# Interface substitutions in a minibinder against a clostridial hemerythrin-like protein

The target is a hemerythrin-like metal-binding domain-containing protein from Clostridium. Its binding site is a largely helical surface of charged and hydrophobic side chains, which an 86-residue minibinder meets mainly through its second helix. All structures and binding effects here are computed; no binder was made or tested.

Target sequence: MGSWSENFSVNIEVIDNQHKELFDILDSCYELLLKNHDDDKYDKIIAILEQLKDYTIYHFKTEEEFMRKNGYSKFLSHKFAHDSFIDQINCFDIYSIDIDQKQYINNILDVVSNWIKMHILETDKNIHKYLNL

Starting binder: NEEKKEKVRDIRANLREIKKRLARLSDEIERAEGDEELQARLKQYRRQAYRTYIMQSNMLWRIKREMEEEEEEEEEEEEEEEEEEQ

The two are predicted to dock like this:
Amino acid sequence: MGSWSENFSVNIEVIDNQHKELFDILDSCYELLLKNHDDDKYDKIIAILEQLKDYTIYHFKTEEEFMRKNGYSKFLSHKFAHDSFIDQINCFDIYSIDIDQKQYINNILDVVSNWIKMHILETDKNIHKYLNL
Amino acid sequence: NEEKKEKVRDIRANLREIKKRLARLSDEIERAEGDEELQARLKQYRRQAYRTYIMQSNMLWRIKREMEEEEEEEEEEEEEEEEEEQ
């Protein structure tokens, strides 16, 4: 589930706001899956993946620029994690969508949600501590 | 970087055209309800178009990422030169 909590705050307002937006996008995606109005959700799944990927890339760019401008010593490892995650999103098996559309997108949303939560807790929270912000 | 900027523009144009084709195929699949053989063939075409869309989208992302890395390296070199001059 993509719900925001104060445990995810990194005490950097622009970054926290973007993390909240990511969770809002995930919540909207899960809500769309609960609606059973269409037999074929192919176009909606494509739109969801584009929205999630575009915002994730935008968010990563914001974090990386903040880290680079402030001389954060773990910038390169952070950027590598970001690049690797976008590659992972791009490599989801496209044939599985024809087998079970709901399971396909649900697996993707679970992977993305879990990655974002662990990334925030394990890496992003260290940014504030290192920079004494 | 002019060569990379031109490639970015070309890929973006390709992505827009593939997206139009995907939407048209989805409409055709809906209109082919009741004809299982035609629907299966149309879904195969849509899957092939989506594969092309993802490959182009990934290429675009990698090129834009490379352009960002080159800009960051240039900024670091300029900062180092400024510090050495002082």

Each trial modifies the parent, the best design so far. Substitutions are always in the binder, and in helix 2 unless noted.

## 1. R47Q/Y50H/E69L

Binder R47 touches target Y95 and D98, Y50 rests against target Y42, I46 and I94, and E69 pairs with target K79. With R47Q/Y50H/E69L, the binder is expected to bind less tightly. No reliable pose emerges; lost salt bridges and a smaller ring may both contribute.

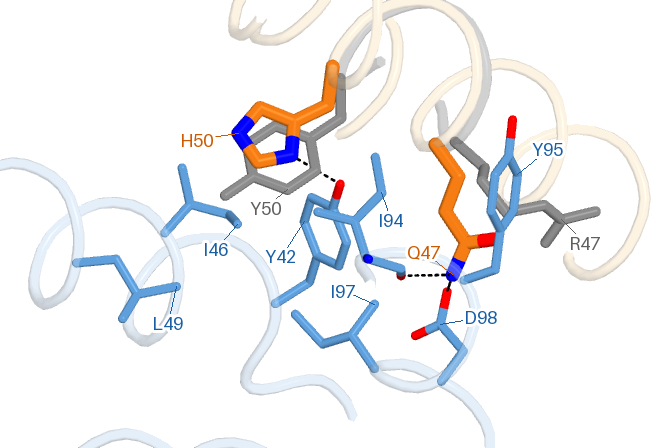
R47Q and Y50H near target Y42, I46 and D98, with old side chains gray, new ones orange and target residues blue. Throughout, dashed lines are the polar contacts of just the one model drawn; some don't hold up in repeat predictions, and the text doesn't count them.

## 2. R46S/Y53R/R62E

Binder R46 and R62 form salt bridges with target D40 and D87, respectively, and Y53 hydrogen-bonds to target E50. Computationally, the binder carrying R46S/Y53R/R62E compares very unfavorably with the parent. Its placement is uncertain, but glutamate facing target D87 could turn attraction into repulsion.

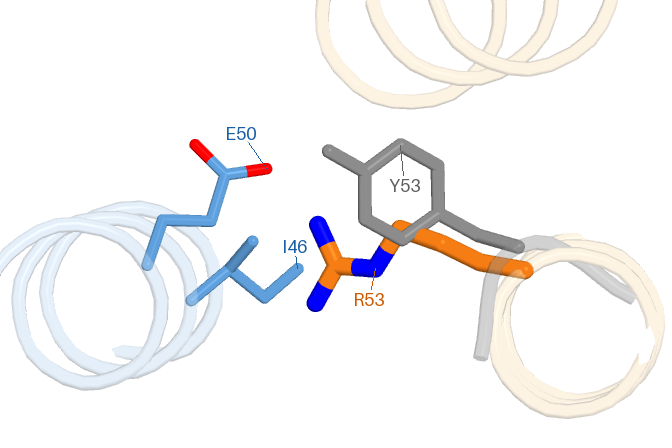
Y53R, overlaid on the parent's pose, near target I46 and E50.

## 3. K19N/E72D/E75L

Binder K19, in helix 1, pairs with target E50, E72 touches target R68, and E75 has no stable partner. In silico, this variant's affinity declines sharply. Its contacts are unresolved, though losing the lysine's salt bridge is a plausible cost.

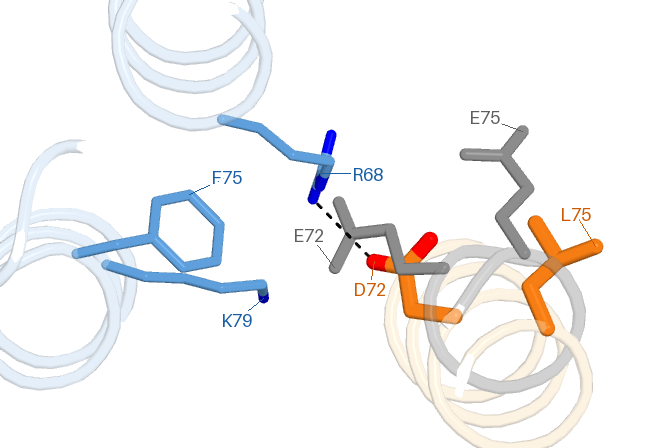
E72D and E75L near target R68, F75 and K79.

## 4. R51P/R62K/E68Q

Binder R51 lies against target I94, while R62 and E68 pair with target D87 and K61. Relative to the parent, R51P/R62K/E68Q is predicted to disfavor complex formation. No clear binding mode results, possibly because proline disrupts the helix's backbone hydrogen bonding.

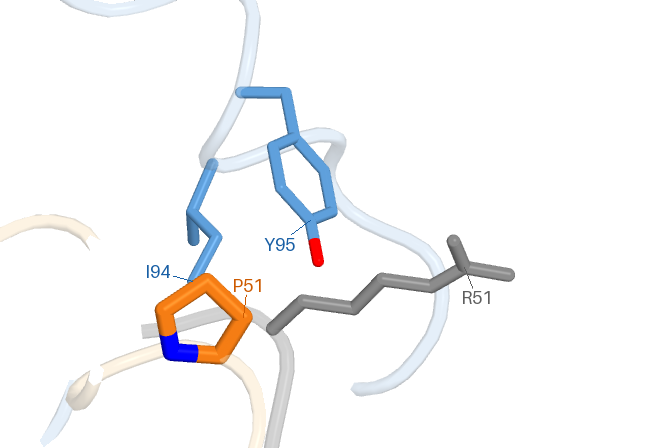
R51P near target I94 and Y95.

## 5. Y53D/R62Y/E75D

Binder Y53 hydrogen-bonds to target E50, R62 pairs with target D87, and E75 lacks a lasting contact. With Y53D/R62Y/E75D, the binder is expected to bind more tightly, and it becomes the parent.

Binder Y62 hydrogen-bonds to target D87 and lies across D87 and N90, while D53 sits near the like-charged target E50 and D75 stays free. The pose shifts: binder R46 moves from target D40 and Y42 to D43, R47 takes over those former partners, and Y50 leaves target I94. The new ring contacts may outweigh the repulsion, but no substitution is isolated.

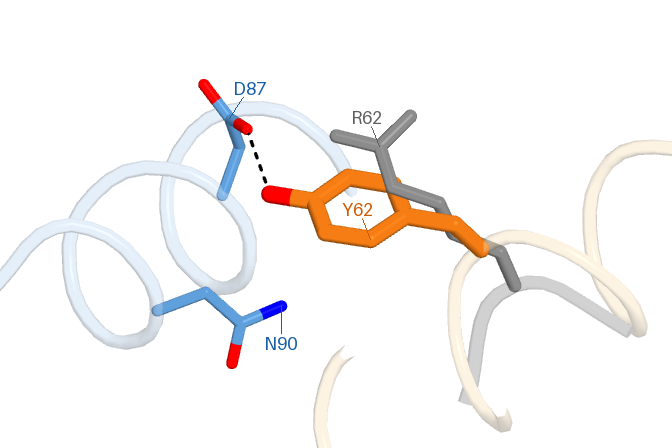
R62Y near target D87 and N90.

## 6. R51Y

Binder R51 now rests on target I94 and Y95. Computationally, the binder carrying R51Y binds far less favorably than the parent. It has no dependable pose, perhaps because a rigid, neutral ring cannot replace a flexible cation here.

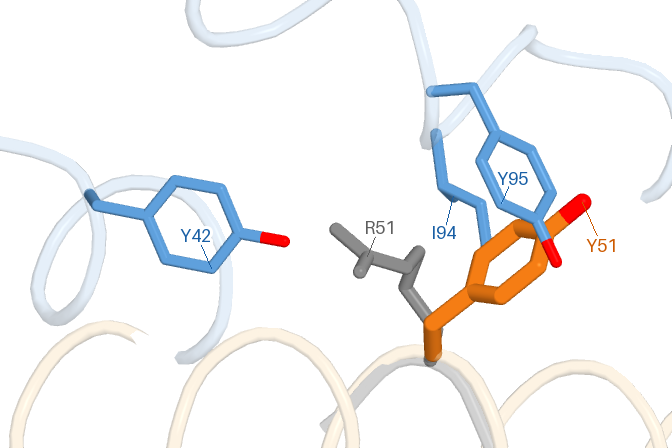
R51Y, overlaid on the parent's pose, near target Y42, I94 and Y95.

## 7. Y50M

Binder Y50 sits against target Y42, D43 and I46. In silico, the Y50M variant's affinity falls far below the parent's. Methionine keeps target Y42 and D43 but misses I46, and binder K19 loses its salt bridge to target E50. Tyrosine's broad ring probably fills this patch better.

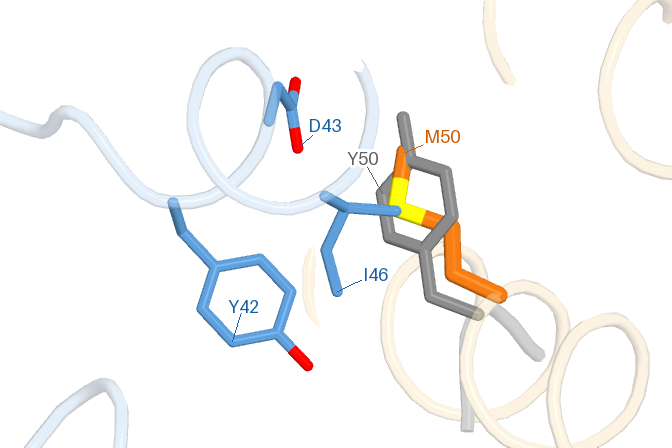
Y50M near target Y42, D43 and I46.

## 8. R51E

Binder R51 contacts target I94 and Y95. Relative to the parent, R51E is predicted to strongly disfavor complex formation. The pose is undetermined. Since neutral tyrosine also fares badly, arginine's reach may matter alongside its charge on this acid-rich surface.

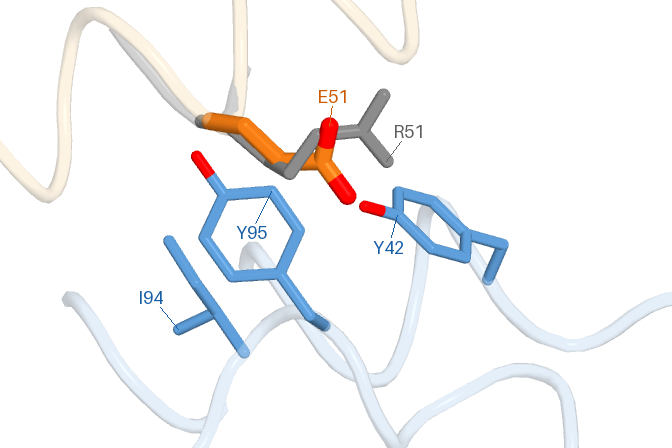
R51E, overlaid on the parent's pose, near target Y42, I94 and Y95.

## 9. Y62N

Binder Y62 covers target D87 and N90, hydrogen-bonding to the former. With Y62N, the binder is expected to bind much less tightly. It cannot be placed reliably. Asparagine can also hydrogen-bond, but probably lacks the necessary length and packing surface.

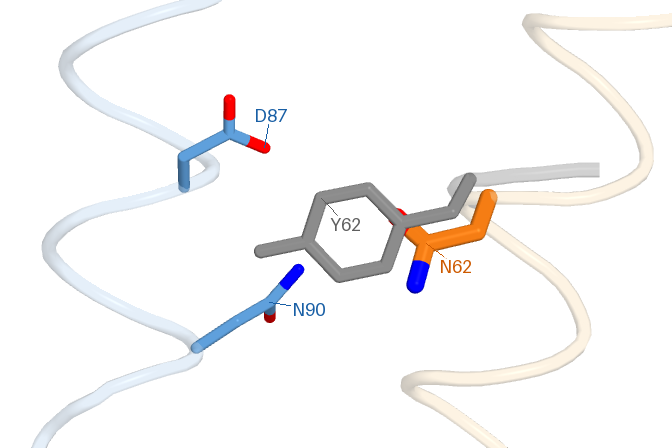
Y62N near target D87 and N90.

## 10. R47Y/Y50H/R51Q

Binder R47 bridges target D40 and D98, Y50 meets target Y42, D43 and I46, and R51 touches target I94 and Y95. Computationally, this variant binds far less favorably than the parent. No definite arrangement appears; removing positive charge near the target's aspartates may contribute.

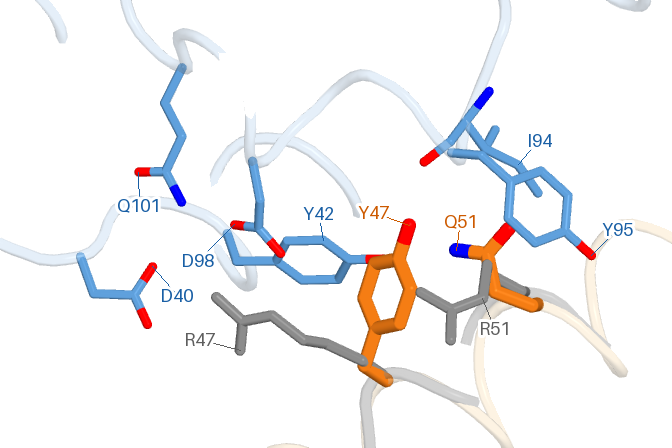
R47Y and R51Q, overlaid on the parent's pose, near target D40, I94, Y95 and D98.

## 11. W61Y

Binder W61 lies against target I57, D83 and I86. In silico, the W61Y variant's affinity is on par with that of the parent, which is retained. Tyrosine keeps target I57 and I86, suggesting that a smaller aromatic suffices. Binder R65 and E72 gain salt bridges to target D87 and R68, while N58 loses its hydrogen bond to the target N90 backbone.

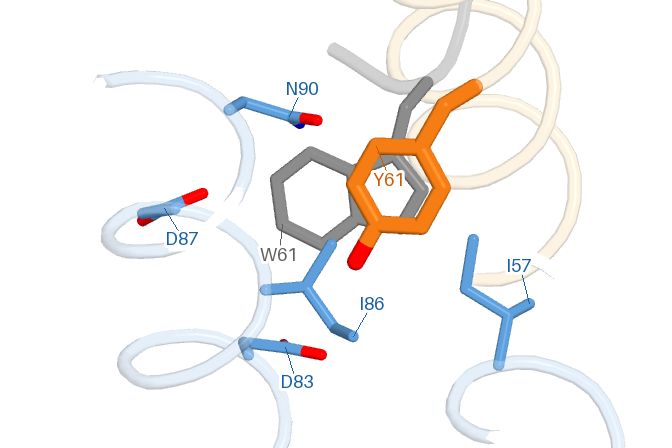
W61Y near target I57, D83 and I86.

## 12. S57W

Binder S57 only grazes target K53. Relative to the parent, S57W is predicted to strongly disfavor complex formation. Tryptophan adds packing against target K53 and D54, so the contacts alone do not explain the decline. Its bulk may suit this charged spot poorly.

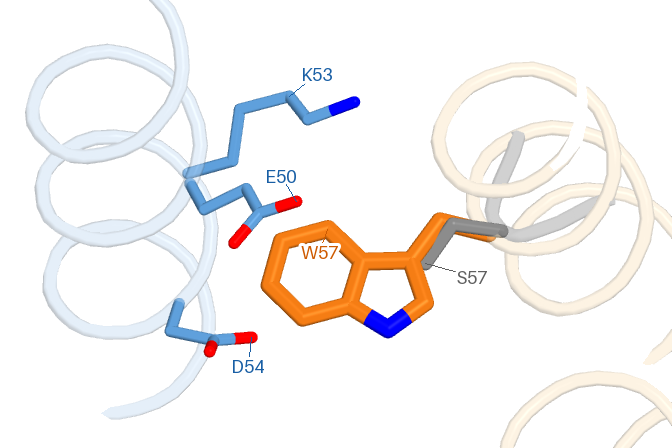
S57W near target E50, K53 and D54.

## 13. E69W

In the current parent, binder E69 has no persistent target contact. With E69W, the binder is expected to bind more tightly, and the substitution is carried forward. Tryptophan settles against target L76, K79 and F80 and hydrogen-bonds to D83, while binder E72 gains a salt bridge to target R68. The indole likely helps by covering nonpolar surface while donating a hydrogen bond.

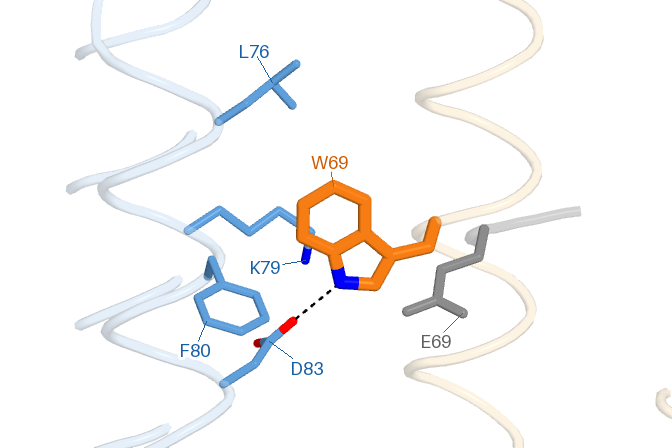
E69W near target L76, K79, F80 and D83.

## 14. Y50A/N58M/E72D

Binder Y50 contacts target Y42, D43 and I46, N58 hydrogen-bonds to target K53 and the N90 backbone, and E72 meets target R68 and L76. Computationally, this variant compares very unfavorably with the parent. Its geometry is uncertain, but losing the ring and the hydrogen-bonding amide could each be costly.

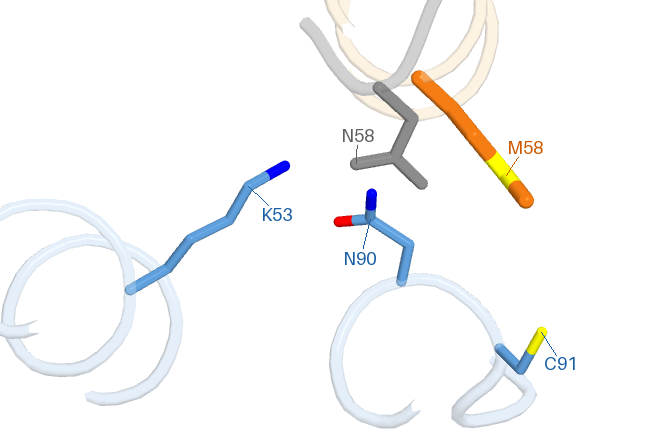
N58M, overlaid on the parent's pose, near target K53, N90 and C91.

## 15. R47E/Y50W/E68D

Binder R47 pairs with target D40 and D98, Y50 occupies the patch around target Y42, and E68 pairs with target K61 and K79. In silico, this variant's affinity drops steeply. No trustworthy pose is found; glutamate between the target's aspartates may be repelled, and tryptophan may crowd the patch.

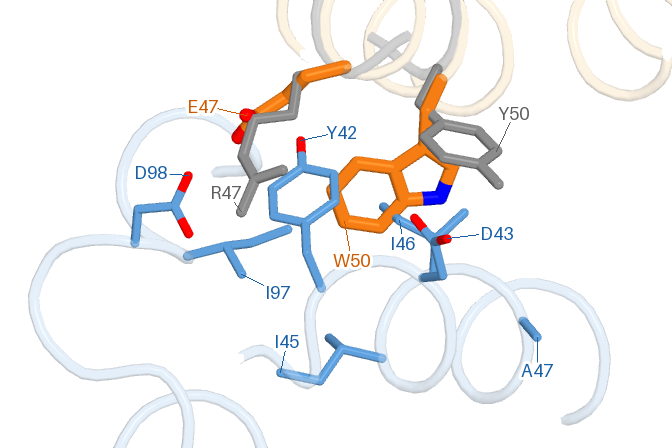
Y50W and R47E, overlaid on the parent's pose, near target Y42, D43, I46 and D98.

## 16. R47P/W69Y/E72M

Binder R47 bridges target D40 and D98, W69 contacts target L76, K79, F80 and D83, and E72 pairs with target R68. Relative to the parent, R47P/W69Y/E72M is predicted to strongly disfavor complex formation. New contacts cannot be assigned, though proline removes a paired charge and may distort the helix.

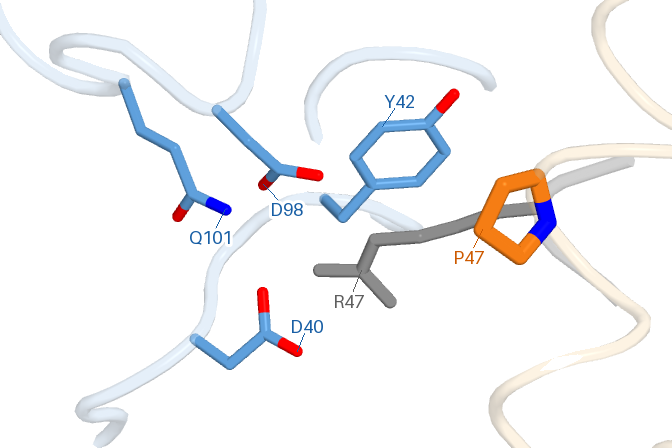
R47P, overlaid on the parent's pose, near target D40, Y42 and D98.

## 17. D10Q/M55N/E72I

Binder D10, in helix 1, has no stable partner, M55 brushes target I94 and Y95, and E72 meets target R68 and L76. With D10Q/M55N/E72I, the binder is expected to bind more tightly, and it becomes the parent.

Binder I72 trades the salt bridge for packing against target F75 and K79, while Q10 and N55 add no contacts. Binder Y50 gains a hydrogen bond to target D43, and W69 loses target F80. The new hydrophobic packing is a plausible cause, but the substitutions' effects cannot be separated.

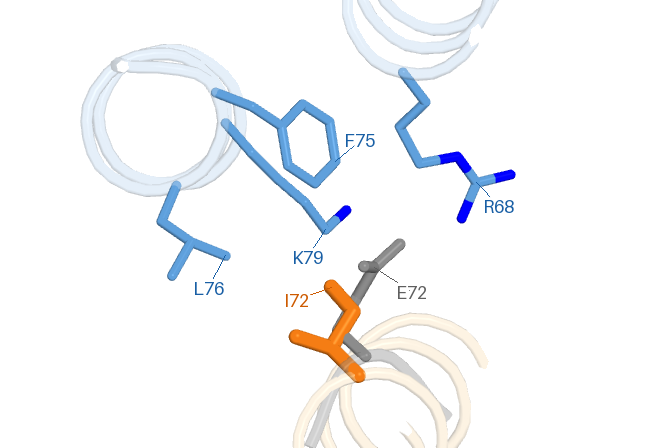
E72I near target R68, F75, L76 and K79.

## 18. S57E/N58L/W61N

Binder S57 lightly contacts target K53, N58 hydrogen-bonds to target K53 and the N90 backbone, and W61 rests against target I57, D83 and I86. Computationally, the binder carrying S57E/N58L/W61N binds far less favorably than the parent. Its pose is uncertain, but leucine's side chain cannot form the hydrogen bonds at position 58, and asparagine at 61 is probably too small and polar to cover the target's isoleucines.

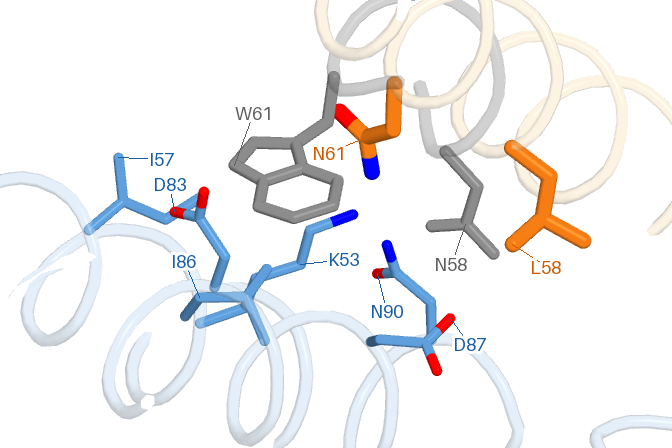
W61N and N58L, overlaid on the parent's pose, near target K53, I57, I86 and N90.

## Final design and target preferences

The best design comes from trial 17, carries D10Q/Y53D/M55N/R62Y/E69W/E72I/E75D, and is predicted to bind far better than the start, with a confidently modelled interface.

Final binder: NEEKKEKVRQIRANLREIKKRLARLSDEIERAEGDEELQARLKQYRRQAYRTDINQSNMLWYIKREMEWEEIEEDEEEEEEEEEEQ

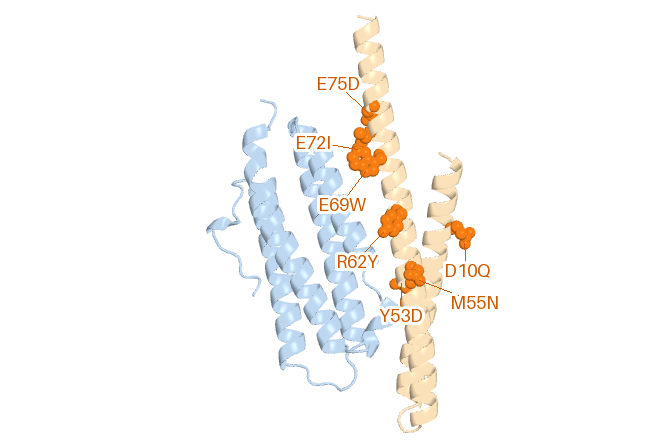
The final complex, with the target pale blue, the binder pale orange and side chains that differ from the start as orange spheres.

The predictions favor a helix that combines aromatic packing with matched charges. At one end, binder R46 and R47 engage target D43, D40 and D98, Y50 covers target Y42 and I46, and R51 and I54 lie against target I94. Centrally, the favored binder residues are asparagine at 58 for target K53 and N90, tryptophan or tyrosine at 61 for target I57 and I86, and tyrosine at 62 for target D87. At the other end, tryptophan at 69, and possibly isoleucine at 72, suit the surface formed by target F75, L76 and K79. Binder K19, R65 and E68 add salt bridges to target E50, D83 and K79.

The predictions disfavor methionine at binder position 50, tyrosine or glutamate at 51, tryptophan at 57 and asparagine at 62. Prolines in helix 2 and acidic residues at 47 or 62 also look unfavorable, although that evidence comes only from combined substitutions.